Biochemist: The target is an asparaginase/glutaminase C-terminal domain-containing protein from a Thermoplasmatales archaeon.

Its sequence is: MCEDVALVYFYPGMRADDIPEKKGIVIMGTGLGHVSKNLLSRLKELIENGSTVVMTSQCLYGRVNLNVYSTGRELLKIGVIPAEDMLPEVAYVKLMWVLAHAKDREEIKKLMLTNIAGEIGDRTLY

The starting minibinder is: QEEASKEARIKAFIKFFRKVIRKLRKVSREFRKELRKNGDPDSPEVRRKFVKKQQQIVKAAKAEFIAAEDAANQ

Predicted complex (target, then binder):
Amino acid sequence: MCEDVALVYFYPGMRADDIPEKKGIVIMGTGLGHVSKNLLSRLKELIENGSTVVMTSQCLYGRVNLNVYSTGRELLKIGVIPAEDMLPEVAYVKLMWVLAHAKDREEIKKLMLTNIAGEIGDRTLY
Amino acid sequence: QEEASKEARIKAFIKFFRKVIRKLRKVSREFRKELRKNGDPDSPEVRRKFVKKQQQIVKAAKAEFIAAEDAANQ
């Protein structure tokens, strides 16, 4: 497993320097996966430098939806992966494994968003 | 041959990951019961205890997986 992963609890007033440079960064955002706008450039820098950033929710039954608000759409633009309803700690363990076994950034994103063991909620039945 | 070994490692991880998910969901249910008992679902103190408990479970689960992976390579 790749152990170079941080689990970061977002809080109002968090500074850019409070987010460490790691190969993987799991953010526990508020509500639908919200962070303050001042963190966008830090997260963009980390992603451009090769980090994988995954957004989760501090809400126990929250589902991340980054399309609802402008800051969320910016997070998607810079490459933040929305972890759906995955628990933050589950996303943390999954990312450690994915980073050790995925060949490139595209496969990292695919594996993180593929339900392999029930970590992501039920598939939509239409 | 290497493809078969990769599949075996993926299957081993899936079994392990199901166990971790089950444990973390159990902790989540216990935390929700505590929130209902306290009547404040957003209590910072209760949330900190929950996060600390989950981090302990994740740390133990990680150590268990590393040990199983080492044994499989013997």
């Amino acid at each position: 497993m790749c152990e170079d992963v941080a689990l970061v609890y977002f809080y109002p007033g968090m500074r850019a320097d409070d987010i460490p440079e790691k190969k993987g960064i799991v953010i526990m955002g508020t509500g639908l996966g919200h962070v303050s706008k001042n963190l966008l450039s830090r997260l963009k820098e980390l992603i451009e430098n090769g980090s994988t950033v995954v957004m989760t929710s501090q809400c126990l039954y929250g589902r991340v939806n980054l399309n609802v608000y402008s800051t969320g759409r910016e997070l998607l633009k810079i490459g933040v992966i929305p972890a759906e309803d995955m628990l933050p700690e589950v996303a943390y363990v999954k990312l450690m494994w994915v980073l050790a076994h995925a060949k490139d950034r595209e496969e990292i994103k695919k594996l993180m968003l593929t339900n392999i063991a029930g970590e992501i909620g039920d598939r939509t039945l239409y | 041959q290497e493809e078969a070994s990769k599949e075996a490692r993926i299957k081993a991880f899936i079994k392990f990951f199901r166990k971790v998910i089950r444990k973390l969901r159990k902790v989540s249910r216990e935390f929700r019961k505590e929130l209902r008992k306290n009547g404040d679902p957003d209590s910072p103190e209760v949330r900190r205890k929950f996060v600390k408990k989950q981090q302990q479970i994740v740390k133990a689960a990680k150590a268990e997986f590393i040990a199983a992976e080492d044994a499989a390579n013997q």

Structural biologist: All the structures and binding effects we discuss are computed predictions, not experimental findings.

Biochemist: How does binding shift, if at all, on changing the binder's arginine 9 to glutamate?

Structural biologist: It isn't predicted to shift, so we keep the starting design. Arg9, on the binder's first helix, only grazes the target's His101, and glutamate does the same. So marginal a contact may explain why reversing the charge matters little.

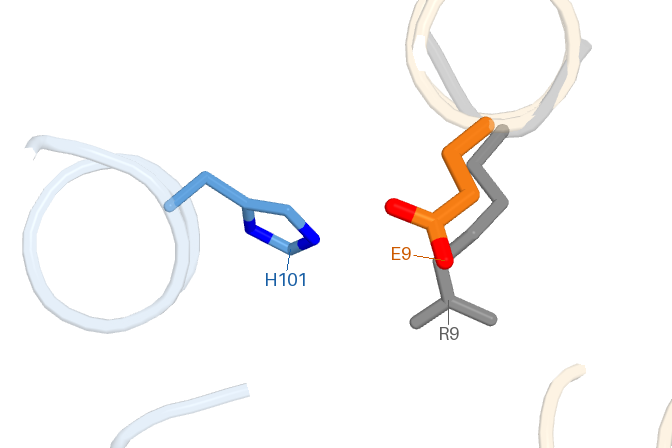
Arginine 9 to glutamate beside target His101, with the old side chain gray, the new one orange and the target residue blue. Dashes in these pictures mark polar contacts in a single prediction; the text goes by what most predictions agree on, which may be fewer bonds.

Biochemist: Is it true that phenylalanine 16 to tyrosine would leave binding unaffected?

Structural biologist: Yes, essentially unaffected in the model, and it isn't kept. Phe16 brushes the target's Val93, while tyrosine finds no lasting partner. Elsewhere, binder Lys6 gains a hydrogen bond to the backbone of target His101 and a salt bridge with Glu107. Binder Ile14 replaces Phe13 against target Ile116, and binder Phe17 loses its packing against target Val90 and Val93. These gains and losses may cancel.

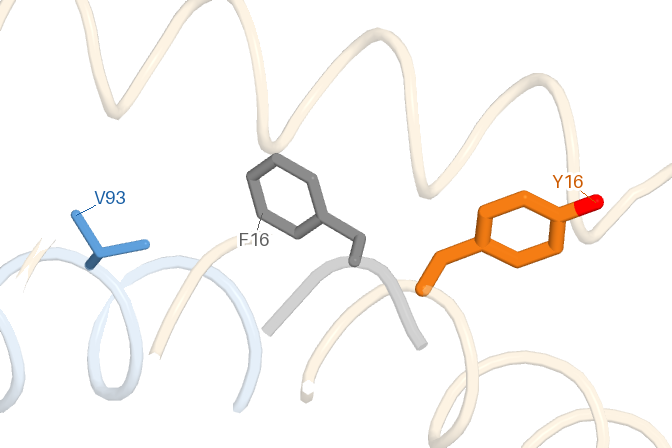
Phenylalanine 16 to tyrosine, with target Val93.

Biochemist: Does combining arginine 9 to aspartate, arginine 25 to leucine and lysine 62 to phenylalanine impair binding?

Structural biologist: Yes, predicted binding is impaired. Asp9 has no stable contact. Leu25 rests against the target's Leu87 but cannot make arginine's hydrogen bond to the Gly118 backbone. On the second helix, Lys62 lies against target Met96 and forms a salt bridge with Glu3, whereas phenylalanine meets Met1 instead. Trading polar bonds for nonpolar contacts may be the cost, though no substitution can be blamed individually.

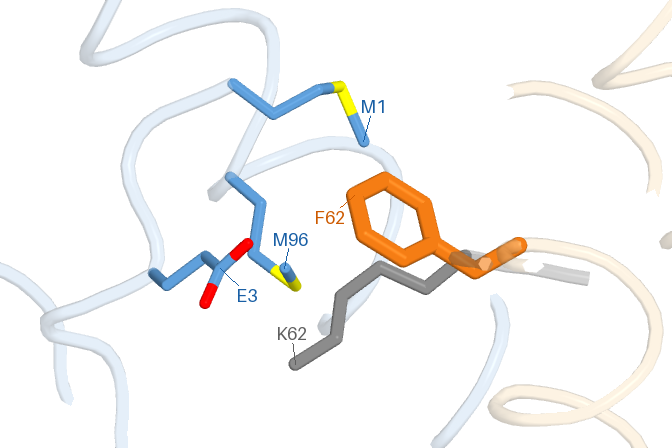
Lysine 62 to phenylalanine, with target Met1, Glu3 and Met96.

Biochemist: Relative to the best design so far, does arginine 47 to phenylalanine give a tighter or a looser binder?

Structural biologist: Looser, by prediction. Arg47, on the second helix, lies against the target's Tyr9. With phenylalanine there, the binder cannot be placed reliably on the target. Arginine's charge or flexibility may matter, but there are no trustworthy new contacts to explain the loss.

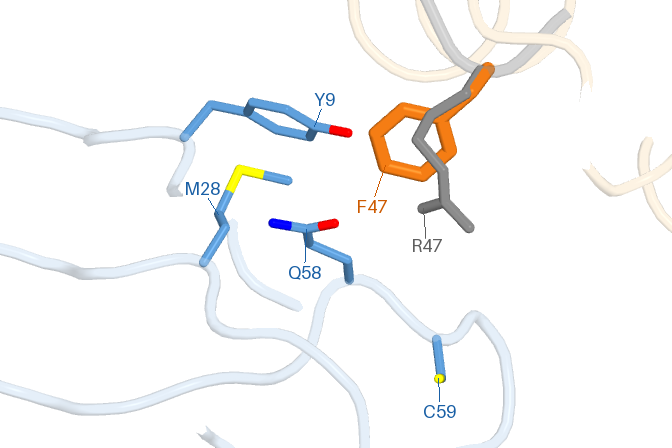
Arginine 47 to phenylalanine, with target Tyr9, Met28, Gln58 and Cys59.

Biochemist: If I want tighter binding, is phenylalanine 16 to aspartate with arginine 47 to tyrosine worth synthesizing?

Structural biologist: No, it is predicted to bind far worse. The original residues skim the target's Val93 and lean on its Tyr9, respectively, and the variant has no dependable binding geometry. A carboxylate near a nonpolar valine might compound the loss of arginine, but I can't separate the effects.

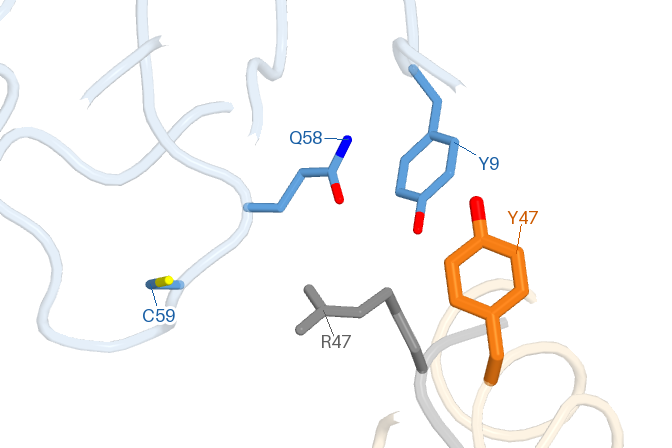
Arginine 47 to tyrosine, overlaid on the earlier design's pose, with target Tyr9, Gln58 and Cys59.

Biochemist: How does binding respond to isoleucine 21 to histidine, phenylalanine 50 to glutamine and valine 51 to phenylalanine together?

Structural biologist: Computed binding holds level, so the starting design stays. His21 keeps isoleucine's contacts with target Val90 and Glu119 and exchanges Ala117 for Gly118. Positions 50 and 51, previously unengaged, just reach the target, Gln50 at Leu60 and Phe51 at Met28 and Glu89. Packing on target Ile116 passes from binder Phe13 to Ile14, and on Val93 from Phe17 to Phe16. Binder Arg47 also leaves target Tyr9, which suggests that this contact is dispensable.

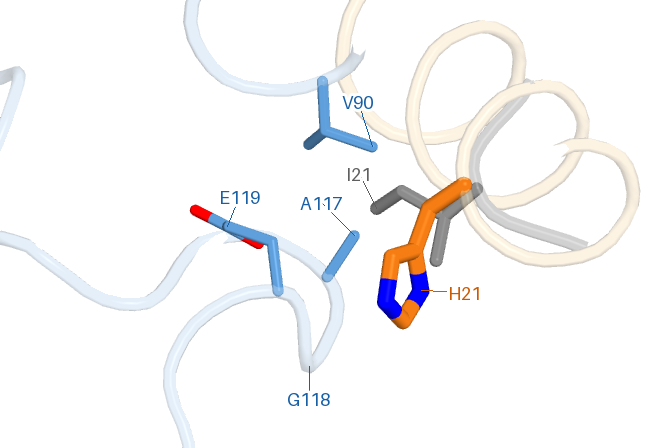
Isoleucine 21 to histidine, with target Val90, Ala117, Gly118 and Glu119.

Biochemist: Would isoleucine 10 to phenylalanine plus glutamine 54 to methionine leave binding unaffected?

Structural biologist: Yes, predicted binding is much the same, and neither is adopted. Phe10 retains the contact with target Trp97 and also reaches Ile116. Met54 still lies against target Glu89 but lacks glutamine's hydrogen bond to it. Extra nonpolar packing could be offsetting that loss.

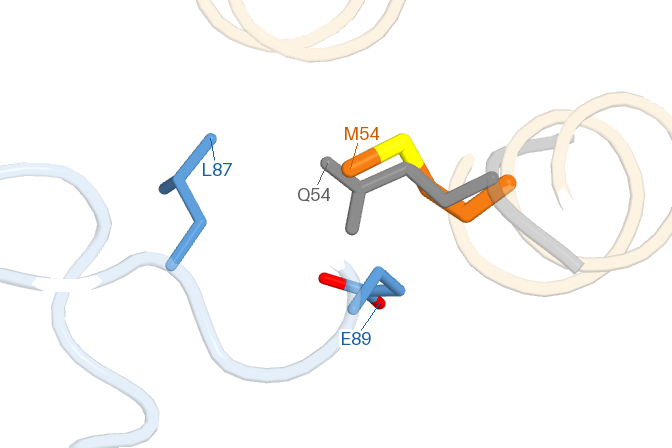
Glutamine 54 to methionine, with target Leu87 and Glu89.

Biochemist: Do arginine 18 to asparagine, leucine 35 to valine and arginine 47 to glycine together weaken binding?

Structural biologist: Yes, modelled binding weakens, and the binder's placement becomes uncertain. Beforehand, Arg18 sits against target Ala117 and Arg47 against target Tyr9, while Leu35 has no consistent partner. Glycine removes a side chain and can destabilize a helix. The result fits the earlier losses on replacing Arg47, although the other substitutions may contribute.

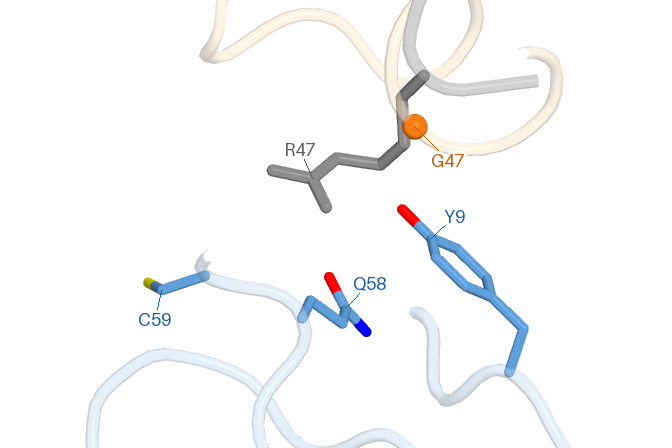
Arginine 47 to glycine, overlaid on the earlier design's pose, with target Tyr9, Gln58 and Cys59.

Biochemist: Is the arginine 9 to asparagine variant tighter or looser than the best design so far?

Structural biologist: Neither; predicted affinity is about equal, so it isn't carried forward. Where arginine grazes target His101, asparagine nestles against it and hydrogen-bonds to both it and Trp97. Binder Ile66 also picks up target Glu3. The new hydrogen bonds may merely repay the cost of taking polar groups out of water.

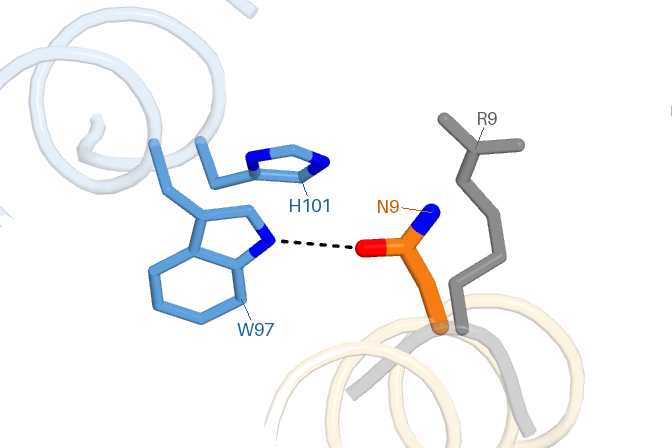
Arginine 9 to asparagine, with target Trp97 and His101.

Biochemist: Is arginine 9 to lysine worth making for tighter binding?

Structural biologist: Probably not; computed binding looks unchanged. Lysine preserves the positive charge but loses the faint contact with target His101. Position 9 appears to contribute little, and the starting design remains our reference.

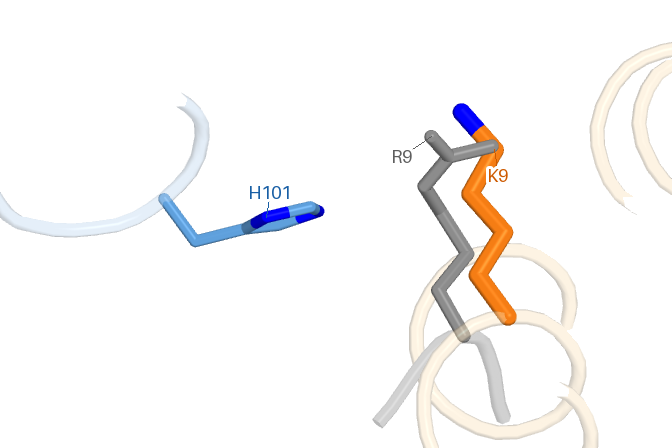
Arginine 9 to lysine, with target His101.

Biochemist: Which way does binding move, if at all, with glutamine 54 to lysine?

Structural biologist: It moves upward in the prediction, making this the best design so far. Gln54, on the second helix, hydrogen-bonds to the target's Glu89. Lysine keeps the packing against that residue and forms a salt bridge with it. Pairing a positive charge with the carboxylate probably explains the gain, which comes even though binder Arg47 loses contact with target Tyr9.

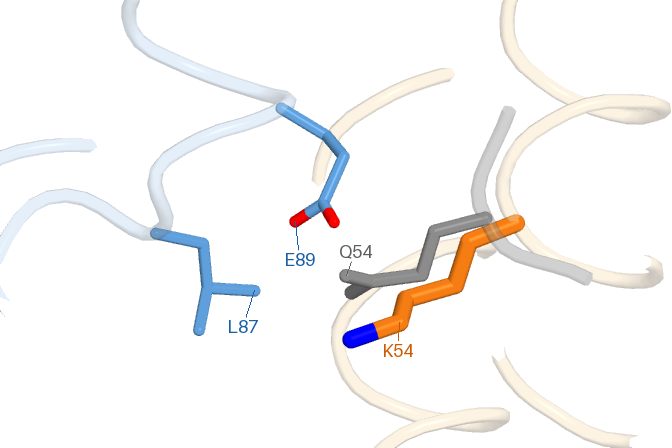
Glutamine 54 to lysine, with target Leu87 and Glu89.

Biochemist: With Lys54 carried forward, would leucine 24 to tyrosine leave binding as it is?

Structural biologist: No, binding is expected to drop. Both side chains reach from the first helix to target Glu89 and Val90, but with tyrosine, binder Ile10 loses its hold on target Trp97. The larger ring may fit poorly and nudge the helix, disturbing packing several turns away.

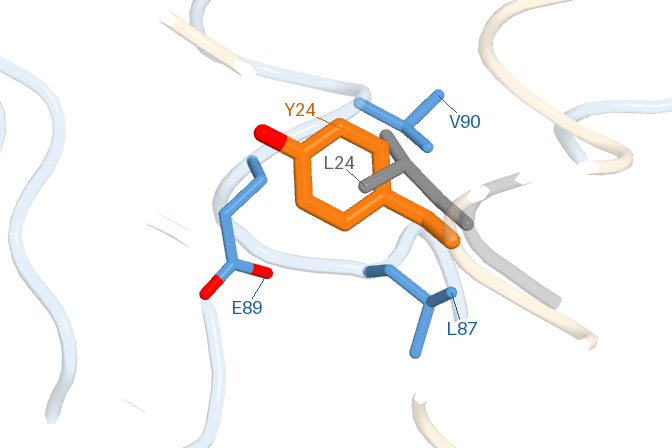
Leucine 24 to tyrosine, with target Leu87, Glu89 and Val90.

Biochemist: Does leucine 35 to phenylalanine impair binding?

Structural biologist: No, modelled binding is left intact. Leucine scarcely reaches Leu60 in a target loop, while phenylalanine settles against it. The pairing is chemically reasonable, but the fuller contact brings no evident benefit, so Leu35 stays.

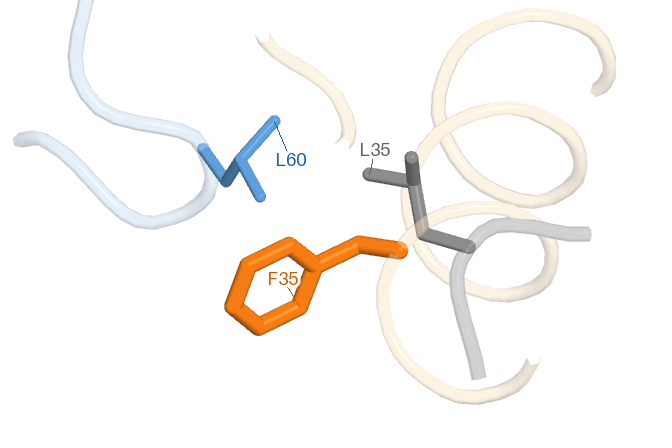
Leucine 35 to phenylalanine, with target Leu60.

Biochemist: Take phenylalanine 17 to leucine, arginine 32 to tyrosine and glutamate 69 to proline. Is that tighter or looser than the best design so far?

Structural biologist: Neither; computed affinity is similar, and none is kept. Leu17 holds target Lys94, Ile116 and Ala117 but gives up Val90, Val93 and Glu119. Tyr32 keeps target Leu60 but loses arginine's packing and hydrogen bond with Tyr61. Pro69 loses glutamate's hydrogen bond to the target's Met1 backbone. Binder Phe13 gains target Lys94, while binder Phe31 and Val58 part from Leu60 and Val93, respectively. The contacts don't explain why so much loss is tolerated.

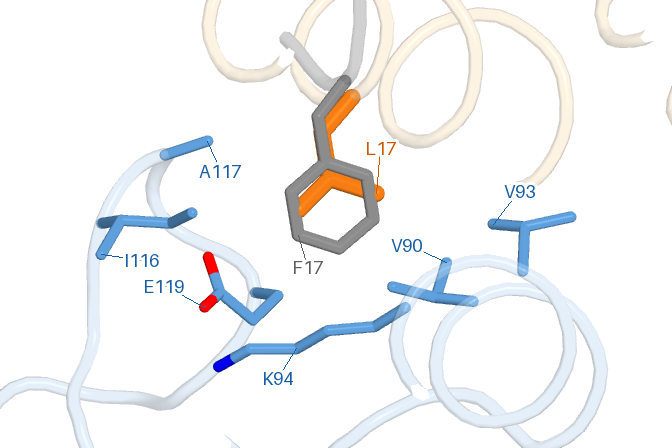
Phenylalanine 17 to leucine, with target Val90, Val93, Lys94, Ile116, Ala117 and Glu119.

Biochemist: Is a variant with phenylalanine 17 to tryptophan, lysine 54 to arginine and isoleucine 66 to threonine worth synthesizing?

Structural biologist: No, it is predicted to bind worse. Trp17 adds a hydrogen bond to target Glu119 but loses Ala117. Arg54 keeps the salt bridge with target Glu89 while its packing moves to Leu87. Thr66 only skims target Met1 and Glu3, where isoleucine rests against Glu3.

Elsewhere, binder Ile21 gains target Gly118, binder Arg47 gains Leu60, and binder Gln55 hydrogen-bonds to Glu89. However, the binder's Phe13, Leu24 and Val58 separate from the target's Ile116, Glu89 and Tyr92, respectively. Bulkier side chains may be unsettling the fit, but I can't single out a substitution.

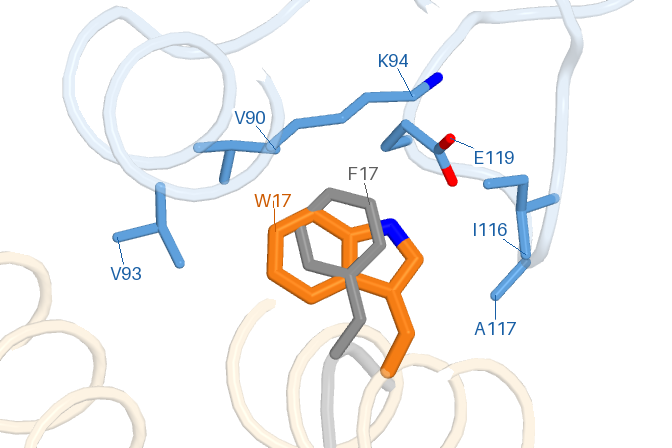
Phenylalanine 17 to tryptophan, with target Val90, Val93, Lys94, Ile116, Ala117 and Glu119.

Biochemist: Does binding shift with isoleucine 66 to histidine?

Structural biologist: No shift is predicted, so Ile66 stays. Near the end of the second helix, histidine replaces packing against target Glu3 with a hydrogen bond, while binder Phe65 loses target Trp97. The polar gain may balance the lost aromatic contact.

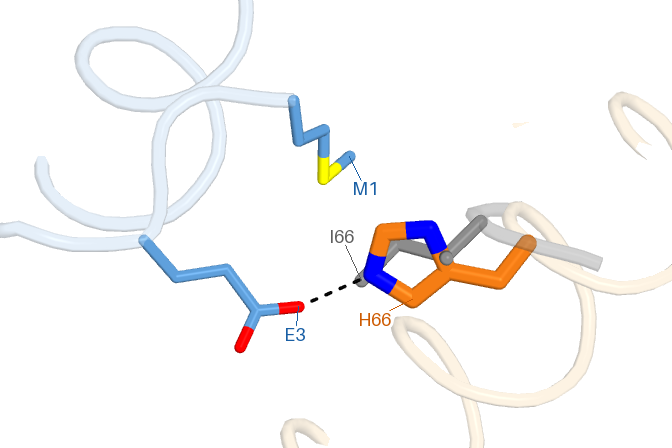
Isoleucine 66 to histidine, with target Met1 and Glu3.

Biochemist: Is it true that arginine 9 to glutamate with serine 28 to tyrosine would leave binding unaffected?

Structural biologist: No, predicted binding rises, and both join Lys54 in the best design so far. Ser28, on the first helix, hardly reaches target Leu87. Tyrosine spreads against the target's loop residues Leu60 and Leu87 and hydrogen-bonds to Glu89, though binder Val58 loses target Val93. Glu9 still just grazes target His101 and made no difference alone, so Tyr28 is the likely cause. Its ring suits the leucines, and its hydroxyl suits the carboxylate.

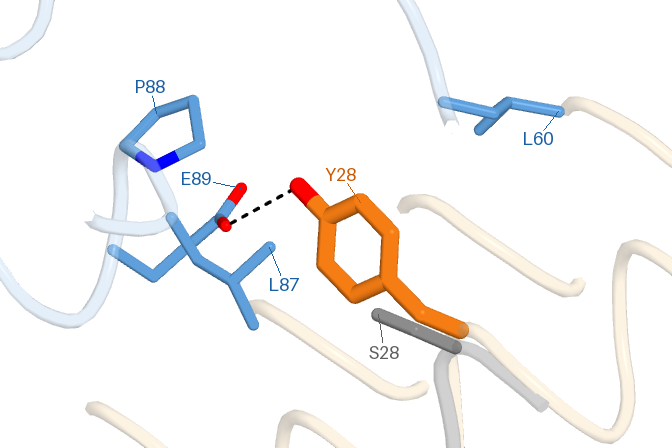
Serine 28 to tyrosine, with target Leu60, Leu87, Pro88 and Glu89.

Biochemist: Does combining isoleucine 10 to leucine, glutamine 55 to methionine and phenylalanine 65 to leucine impair binding?

Structural biologist: No, it improves modelled binding, and all three are carried forward. Leu10 meets target Trp97 as isoleucine does, and neither residue at 55 engages the target consistently. Leu65 keeps target Met1 but gives up Trp97, while binder Ile66 and Glu69 gain packing against Met1. A smaller residue at 65 might let the helix end settle, and leucine and methionine both favor helices, but the credit can't be divided.

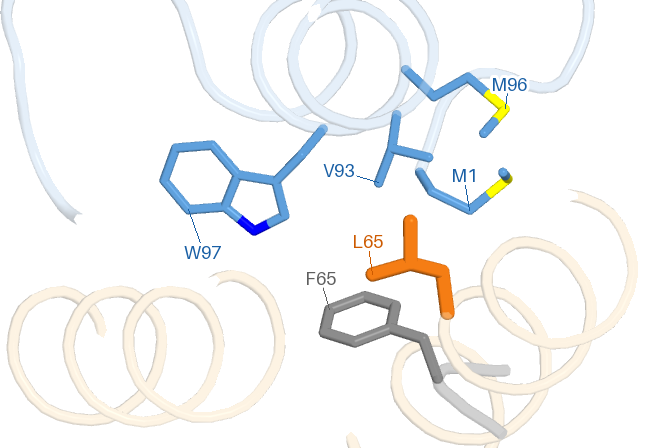
Phenylalanine 65 to leucine, with target Met1, Val93, Met96 and Trp97.

Biochemist: Against that design, is phenylalanine 13 to tyrosine with tyrosine 28 to methionine tighter or looser?

Structural biologist: Looser, according to the prediction, so neither is kept. Tyr13 preserves phenylalanine's contacts with target Trp97 and Ile116. Met28 still covers target Leu60 and Leu87 but loses both the packing and the hydrogen bond with Glu89. That is a plausible cause, although the added hydroxyl at 13 could also be unwelcome among nonpolar neighbors.

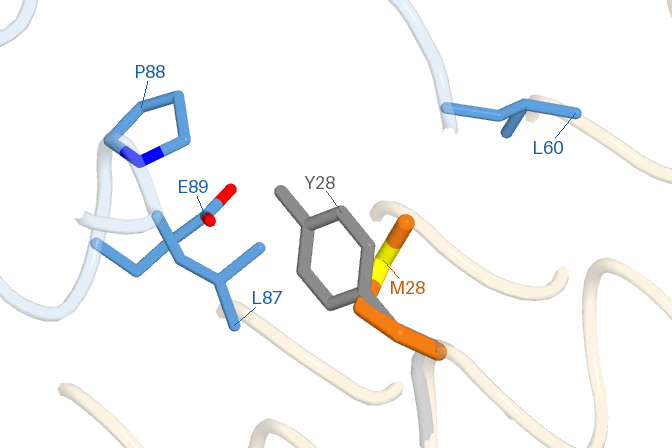
Tyrosine 28 to methionine, with target Leu60, Leu87, Pro88 and Glu89.

Biochemist: Which design is best overall?

Structural biologist: The one combining arginine 9 to glutamate, isoleucine 10 to leucine, serine 28 to tyrosine, glutamine 54 to lysine, glutamine 55 to methionine and phenylalanine 65 to leucine. It is predicted to bind far better than the start, and its interface is modelled with confidence.

Its sequence is: QEEASKEAELKAFIKFFRKVIRKLRKVYREFRKELRKNGDPDSPEVRRKFVKKKMQIVKAAKAELIAAEDAANQ

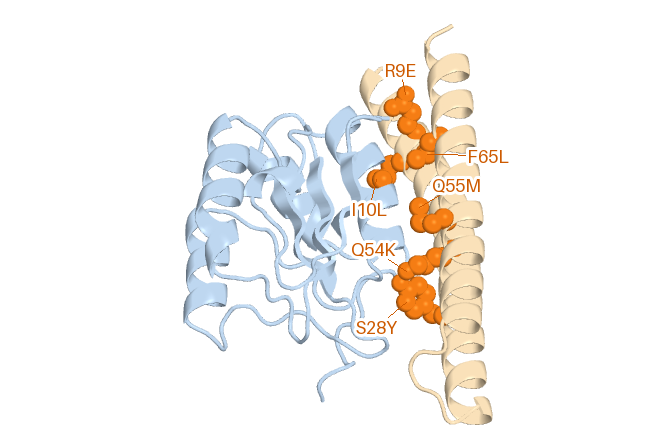
The whole final complex, with the target pale blue, the binder pale orange and the side chains that differ from the start as orange spheres.

Biochemist: So what does this target want from a binder?

Structural biologist: The predictions favor giving the target's Glu89 complementary partners: lysine at binder position 54 for a salt bridge, and tyrosine at 28 for a hydrogen bond, with its ring covering target Leu60 and Leu87.

They also favor a nonpolar face on the first helix, where Leu10, Phe13, Ile14, Phe17, Ile21 and Leu24 cover the target helix from Glu89 to Trp97 and the loop around Ile116. Binder Arg25 adds a hydrogen bond to the target's Gly118 backbone, and Arg32 and Arg36 do so to its Tyr61. On the second helix, Val58 meets target Glu89 and Tyr92, while Lys62, Leu65, Ile66 and Glu69 gather around target Met1.

The predictions argue against tyrosine at 24 and against replacing Arg47, although its role is unexplained. Nonpolar replacements at 25 and 62, larger residues at 17 and 54, and tyrosine at 13 with methionine at 28 also deserve caution, though that evidence comes only from combined substitutions. Position 9 tolerates either charge, and extra contact there or at 35 brings no predicted gain in binding.